# Editing a minibinder against a hagfish cofilin-2-like protein

The surface this binder covers on the cofilin-2-like protein of Myxine glutinosa is a largely hydrophobic helical stretch, bordered by the target's N-terminus and by strand and loop residues of mixed polarity. The binder has 66 residues and three helices.

Target sequence: MSGVAVNGEVLECFNNMKLHTARNAANRQKLALFEIKDNEIKLDHKSCIKVEDIGTTVDDVHKTLINTLRNRGSCCFVLYDVEYETTLTKKQDLVLIMWCDDTLPVKNKLVYAASSGVLRNQLRGLKVYMEVQDLDSLIDCVDLAEKLGSDVIRVEGRDVKKSRSA

Starting binder: QRRRSRRSRRQFREARRRYRFLLRWKERGKVKLSDEDMREVREFFEENGRLDPDGVFSALRFLALQ

At the outset, binder helices 2 and 3 lie against the target from Val106 to Ala114, and the loop between them meets the target's Met1 and Ser2. Every structure and binding effect described here is computed, not measured. Each variant is compared with the reference, meaning the best design up to that point.

## Phe62Tyr/Leu63Ile

With Phe62Tyr/Leu63Ile in helix 3, the binder is predicted to bind better than the starting design. Phe62 rests against the target's Met98, Cys100, Lys109, Ala113, Glu131 and Gln133. Tyrosine gives up Cys100 and Lys109, keeps the others and forms a hydrogen bond with Gln133. Ile63 touches target Lys109 and Leu110, as leucine does.

A ring with a polar tip plausibly suits this border between hydrophobic and polar surface, though the two edits are not tested separately. Both enter the reference.

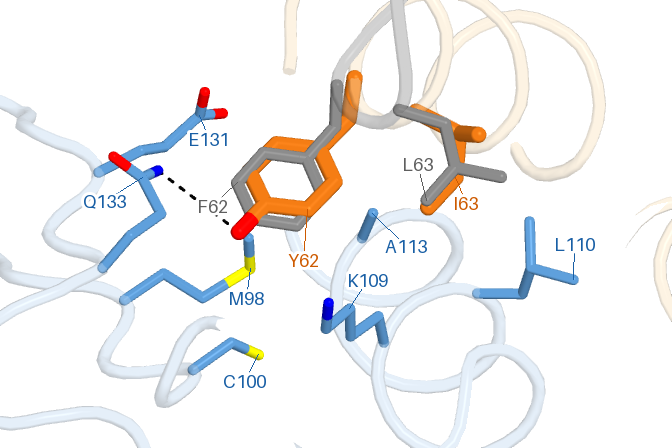
Phe62Tyr/Leu63Ile near target Met98, Leu110 and Gln133, with old side chains in gray, new ones in orange and target residues in blue. In every panel, a dashed line is a polar contact in that particular model; the discussion ignores those that don't recur across predictions.

## Asp37Glu/Ala59Pro/Tyr62Ile

Predicted binding is far weaker for Asp37Glu/Ala59Pro/Tyr62Ile. In the reference, Asp37 in helix 2 leans on target Val106, and Ala59 in helix 3 nestles against target Leu110, Ala113 and Ala114. The variant cannot be placed reliably, so its contacts are unknown. Proline may distort helix 3, and isoleucine has neither the ring nor the hydroxyl of Tyr62. The reference stays.

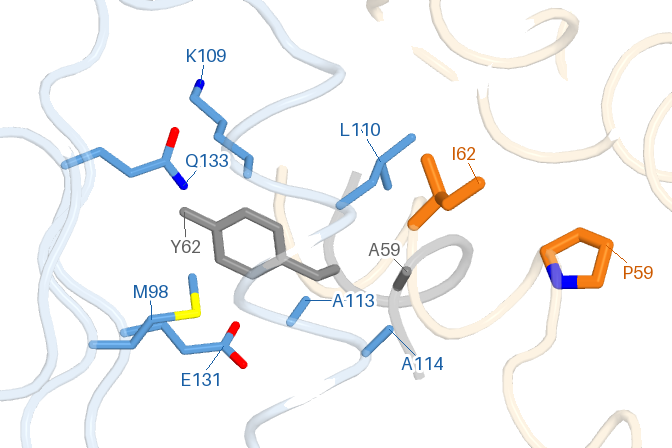
Tyr62Ile and Ala59Pro with target Met98, Leu110, Ala113 and Gln133.

## Asp37Met/Ala59Phe/Gln66Leu

Asp37Met/Ala59Phe/Gln66Leu comes out far behind in the prediction and is dropped. All three edits add hydrophobicity, including at the binder's terminal Gln66, which only grazes target Asp102 and Gln133. No trustworthy complex emerges. A phenyl ring probably cannot fit where the methyl of Ala59 meets the target helix, although the other edits may contribute.

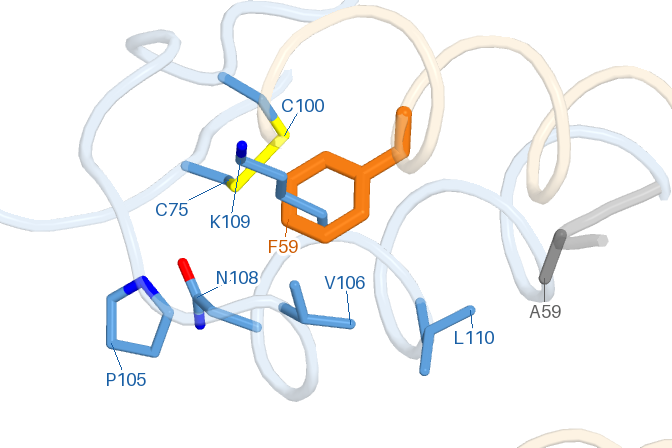
Ala59Phe, laid onto the earlier design's pose, near target Val106, Lys109 and Leu110.

## Asp52Glu/Tyr62Phe

The calculation strongly disfavors Asp52Glu/Tyr62Phe and leaves its binding mode uncertain. Asp52, in the loop before helix 3, lightly touches target Met1, Ser2 and Ala114, and glutamate pushes the same charge farther out. Phe62 removes the hydroxyl that bonds to target Gln133. Since the starting design forms an interface with Phe62, the longer acid may well share the blame. Neither edit is kept.

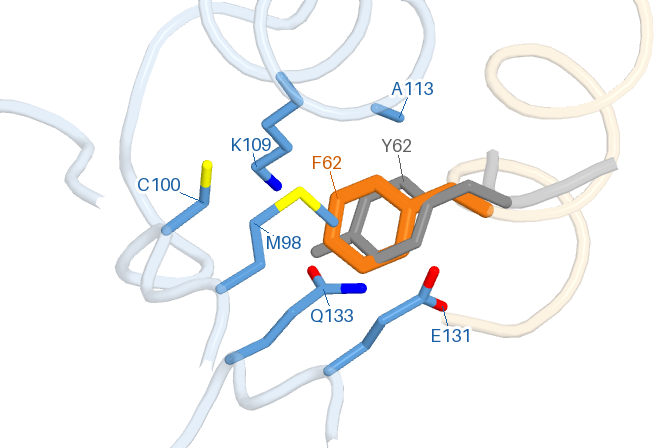
Tyr62Phe among target Met98, Cys100, Glu131 and Gln133.

## Val41Thr/Leu51Lys/Asp52Asn

Val41Thr/Leu51Lys/Asp52Asn is predicted to strengthen binding. All three old side chains make only glancing contact. Now Thr41 in helix 2 settles against target Leu110, Lys51 at the end of that helix makes a backbone hydrogen bond to target Ser2, and Asn52 lies against target Ser2 and Gly3. The binder's unedited Phe44 also reaches target Val111.

A neutral amide may sit more comfortably than an acid against the target's N-terminal segment, but no single edit can be credited. This variant becomes the reference.

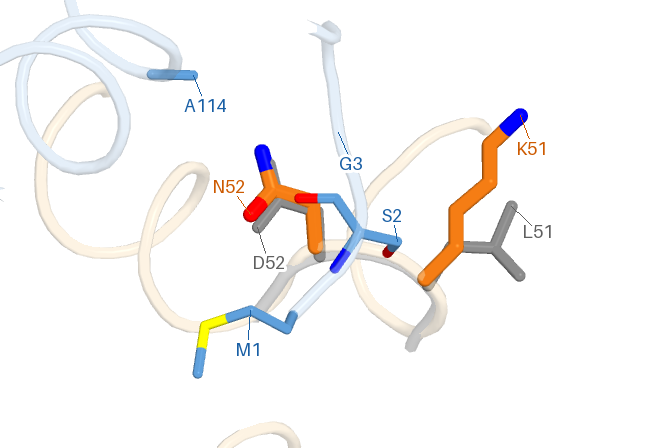
Asp52Asn and Leu51Lys beside target Met1, Ser2, Gly3 and Ala114.

## Arg3Pro/Lys32Arg/Glu43Arg

Arg3Pro/Lys32Arg/Glu43Arg leaves predicted binding about the same and is not adopted. Binder positions 3, near the N-terminus, and 43, in helix 2, have no lasting contact before or after. Arg32, in the loop before helix 2, gains a salt bridge with target Asp102.

Meanwhile, binder Glu40 loses its hydrogen bond to the backbone of target Lys107, and Thr41 and Ile63 lose their respective contacts with target Leu110 and Lys109. The gain and losses may cancel, or each may be worth little.

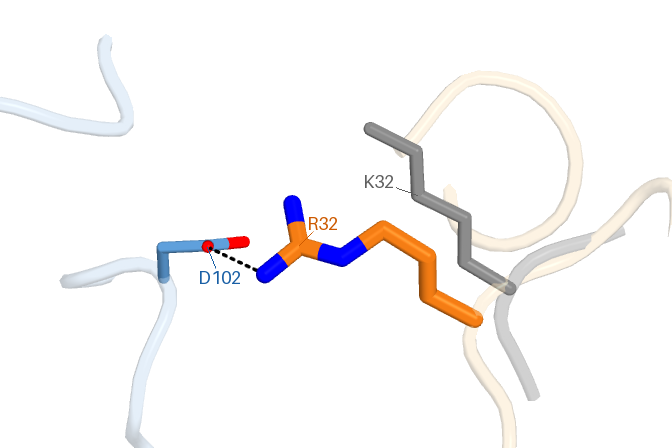
Lys32Arg with target Asp102.

## Leu33Gly/Ala59Ile

The Leu33Gly/Ala59Ile variant is predicted to bind much worse, with no dependable placement on the target. Branched isoleucine probably crowds target Leu110, Ala113 and Ala114, where alanine fits. Leu33, in the loop before helix 2, merely brushes target Val106, but glycine could loosen that loop. Both edits are discarded.

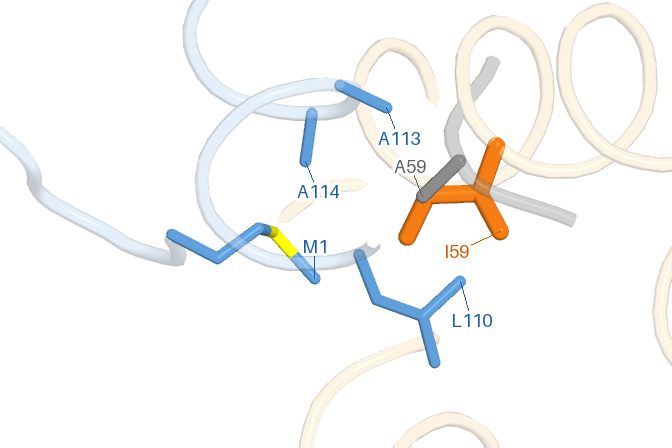
Ala59Ile with target Met1, Leu110, Ala113 and Ala114.

## Leu33Glu/Gln66Ala

Leu33Glu/Gln66Ala is predicted to weaken binding greatly, so the reference holds. Glu33 loses leucine's faint contact with target Val106. Gln66 skims target Asp102, Lys109 and Gln133, whereas alanine skims only Gln133, and binder Tyr62 picks up target Lys109. These small shifts do not explain so large a loss. One possibility is that Leu33 supports the binder's own fold.

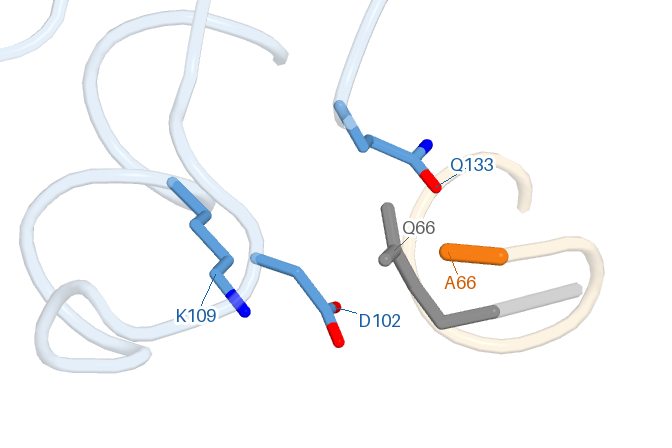
Gln66Ala near target Asp102, Lys109 and Gln133.

## Arg4Leu/Asp54Glu

The prediction is essentially unchanged by Arg4Leu/Asp54Glu. Position 4 lies in the binder's N-terminal tail and position 54 early in helix 3. Neither holds a contact with the target in either form, which probably explains why even removing a charge matters so little. The edits are not carried forward.

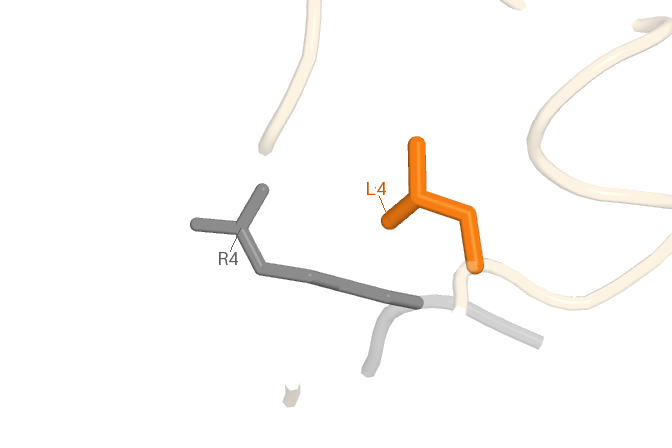
Arg4Leu, with no target residue close enough to draw.

## Asn52Thr/Gly55Val/Ala59Trp

Asn52Thr/Gly55Val/Ala59Trp is heavily disfavored by the calculation and yields no credible complex. Gly55 sits one helical turn from Ala59 and just reaches target Ala113 and Ala114. Enlarging both likely holds helix 3 away from the target, while Thr52 removes the amide lying by target Ser2 and Gly3. The reference is retained.

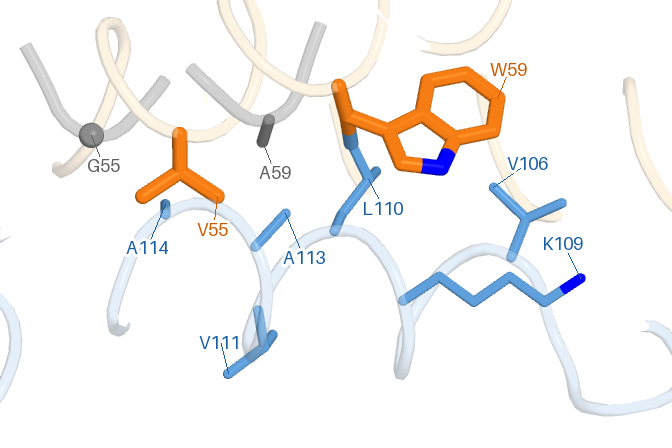
Ala59Trp and Gly55Val with target Leu110, Val111, Ala113 and Ala114.

## Phe44Asn/Tyr62Val

With Phe44Asn/Tyr62Val, predicted binding is much weaker, and the variant is set aside. In the reference, Phe44 in helix 2 covers target Leu110, Val111 and Ala114, a nonpolar patch poorly suited to asparagine. Valine is probably too short to span target Met98, Ala113 and Gln133 as Tyr62 does. The new arrangement is uncertain, and the costs of losing the two rings cannot be separated.

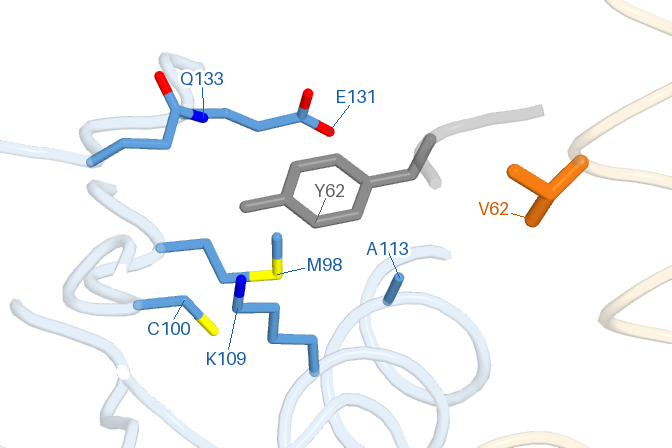
Tyr62Val, laid onto the earlier design's pose, with target Met98, Ala113, Glu131 and Gln133.

## Phe21Tyr/Leu65Arg

Phe21Tyr/Leu65Arg comes out roughly level in the prediction and is not kept. Neither ring at position 21, in helix 1, engages the target. Leu65 in helix 3 also lacks a stable contact, but arginine there forms a salt bridge with target Glu131. Exposed ion pairs often do little more than repay the cost of shedding water, which may be the case here.

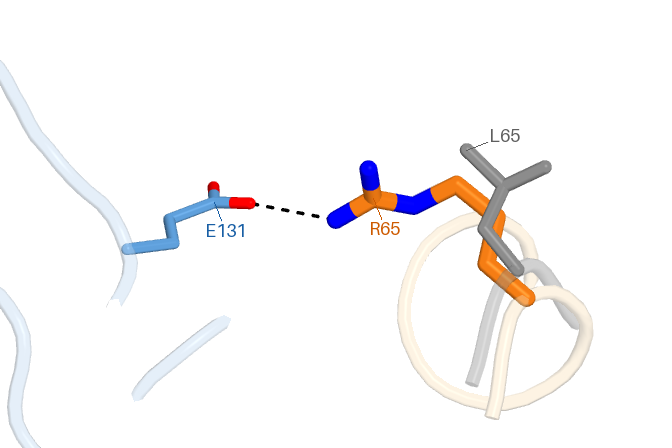
Leu65Arg with target Glu131.

## Thr41Glu/Leu60Ile

Thr41Glu/Leu60Ile falls far behind in the prediction and is rejected. Glu41 still lies against target Leu110, and Ile60 in helix 3 grazes it just as leucine does. Binder Glu40 loses its hydrogen bond to the target's Lys107 backbone, but that also happens in Arg3Pro/Lys32Arg/Glu43Arg at no net cost. Likelier causes are a charge pressed against the target's leucine, or branched Ile60 disturbing the binder's helix packing.

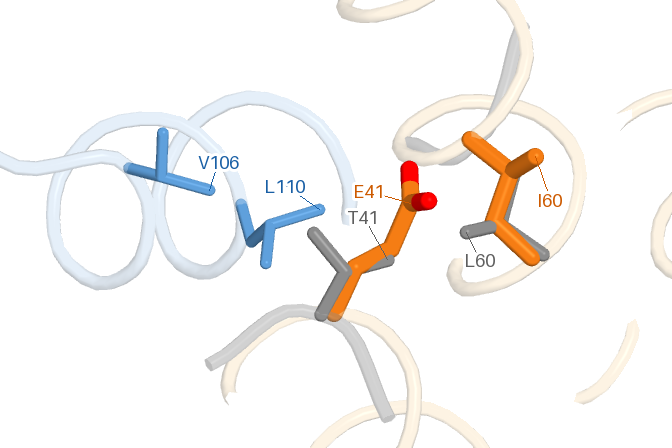
Thr41Glu/Leu60Ile beside target Val106 and Leu110.

## Glu40Arg/Asn52Gln/Leu60Lys

Much weaker binding is predicted for Glu40Arg/Asn52Gln/Leu60Lys, and its position on the target is unresolved. Arg40 reverses the charge of the helix 2 residue that bonds to the backbone of target Lys107. Gln52 lengthens the amide next to the target's N-terminus, and Lys60 puts a charge at a hydrophobic site near target Leu110. Any of these could hurt, and none is retained.

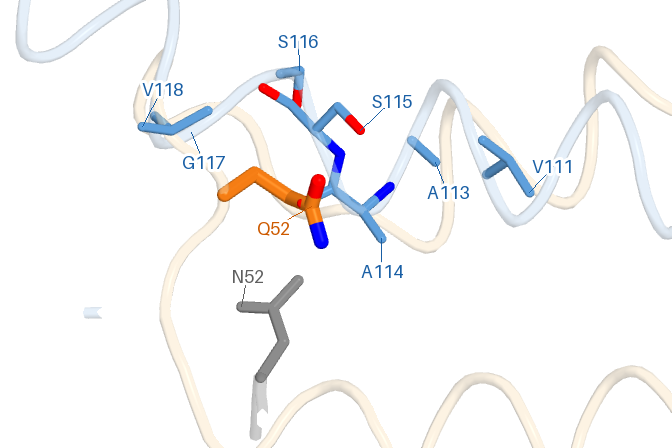
Asn52Gln, laid onto the earlier design's pose, near target Ala114, Ser115 and Ser116.

## Lys30Arg/Glu36Ala/Thr41Val

Lys30Arg/Glu36Ala/Thr41Val is predicted to bind about as well as the reference, which stays in place. Binder positions 30, in a loop, and 36, in helix 2, make no persistent contact either way. Val41 returns to a light touch on target Val106 and Leu110. This suggests that the gain from Val41Thr/Leu51Lys/Asp52Asn owes more to positions 51 and 52 than to threonine.

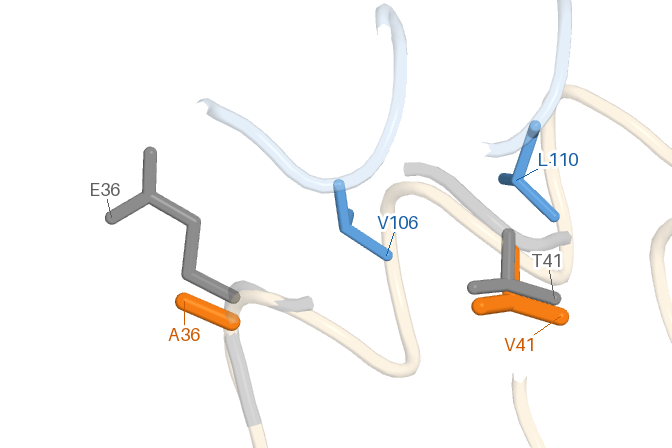
Thr41Val and Glu36Ala with target Val106 and Leu110.

## Thr41Lys/Ala59Met/Tyr62Leu

The calculation puts Thr41Lys/Ala59Met/Tyr62Leu far behind, without a reliable bound structure, and it is dropped. Judging from the reference, lysine brings a charge toward target Leu110, methionine needs more room than alanine beside target Ala113 and Ala114, and leucine cannot reproduce tyrosine's hydrogen bond to target Gln133.

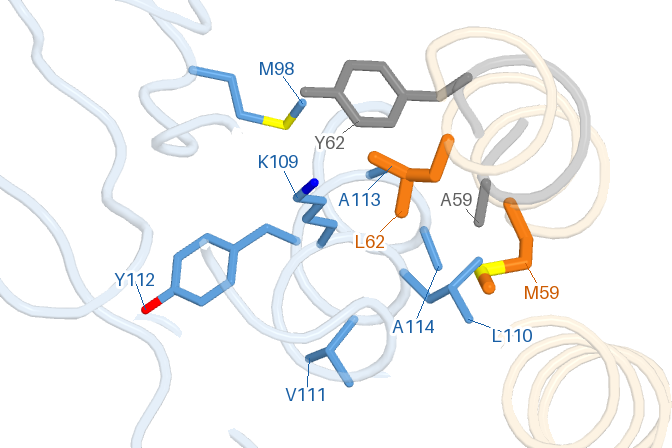
Tyr62Leu and Ala59Met, laid onto the earlier design's pose, with target Met98, Leu110, Ala113 and Ala114.

## Arg4Leu/Leu65Arg

Arg4Leu/Leu65Arg makes no appreciable difference to predicted binding and is not adopted. Leu4, in the tail, finds no steady partner. Arg65 again pairs with target Glu131, while binder Ile63 loses contact with target Lys109. Seeing the same salt bridge without a net gain alongside different edits suggests that it adds little.

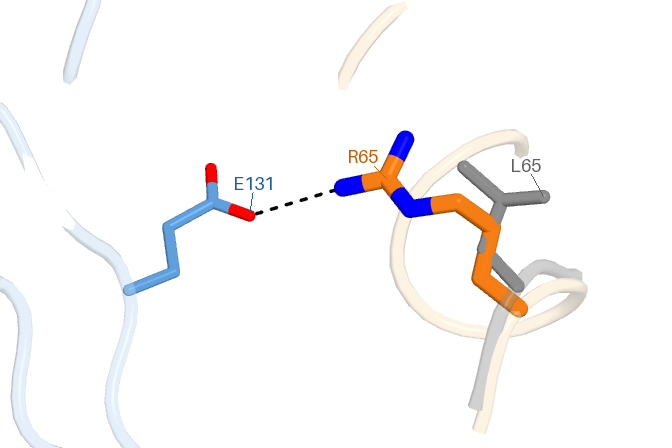
Leu65Arg shown next to target Glu131.

## The final design

The best design overall carries Val41Thr/Leu51Lys/Asp52Asn/Phe62Tyr/Leu63Ile. It is predicted to bind better than the starting binder, and its interface is modelled with confidence.

Final sequence: QRRRSRRSRRQFREARRRYRFLLRWKERGKVKLSDEDMRETREFFEENGRKNPDGVFSALRYIALQ

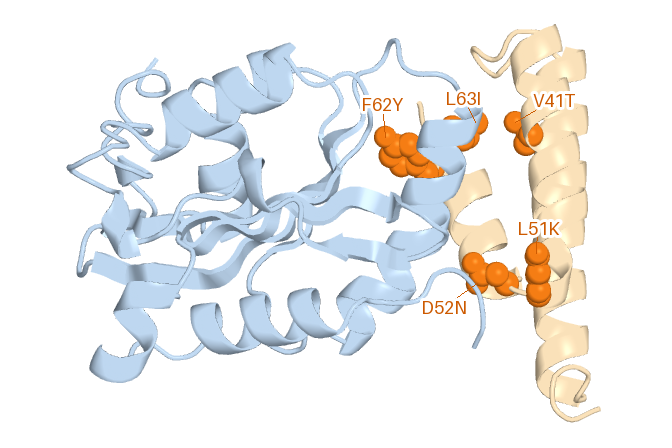
The whole final complex, with the target in pale blue, the binder in pale orange and side chains that differ from the start as orange spheres.

## What this target wants from a binder

The predictions favor a close, uncharged fit around target Leu110, Ala113 and Ala114. The binder supplies it with aromatic Phe44, small Ala59, aliphatic Ile63 and either threonine or valine at position 41. Around that center, they favor tyrosine at binder position 62, reaching target Met98 and Gln133, and the Lys51/Asn52 pair against the target's N-terminus. Binder Asp37 and Glu40 complete the edge at target Val106 and Lys107.

The changes to avoid, according to the predictions, are bulk or proline at binder position 59, charge at 41, and loss of the rings at 44 and 62. Variants replacing Leu33 or Leu60 also fare badly, although those residues hardly reach the target. All of these lessons are inferred from combined edits, with the most repeated evidence at positions 59 and 62. Extra salt bridges to target Asp102 or Glu131 bring no net predicted benefit, so fitting the hydrophobic helix and its polar borders appears to matter more than adding charge pairs.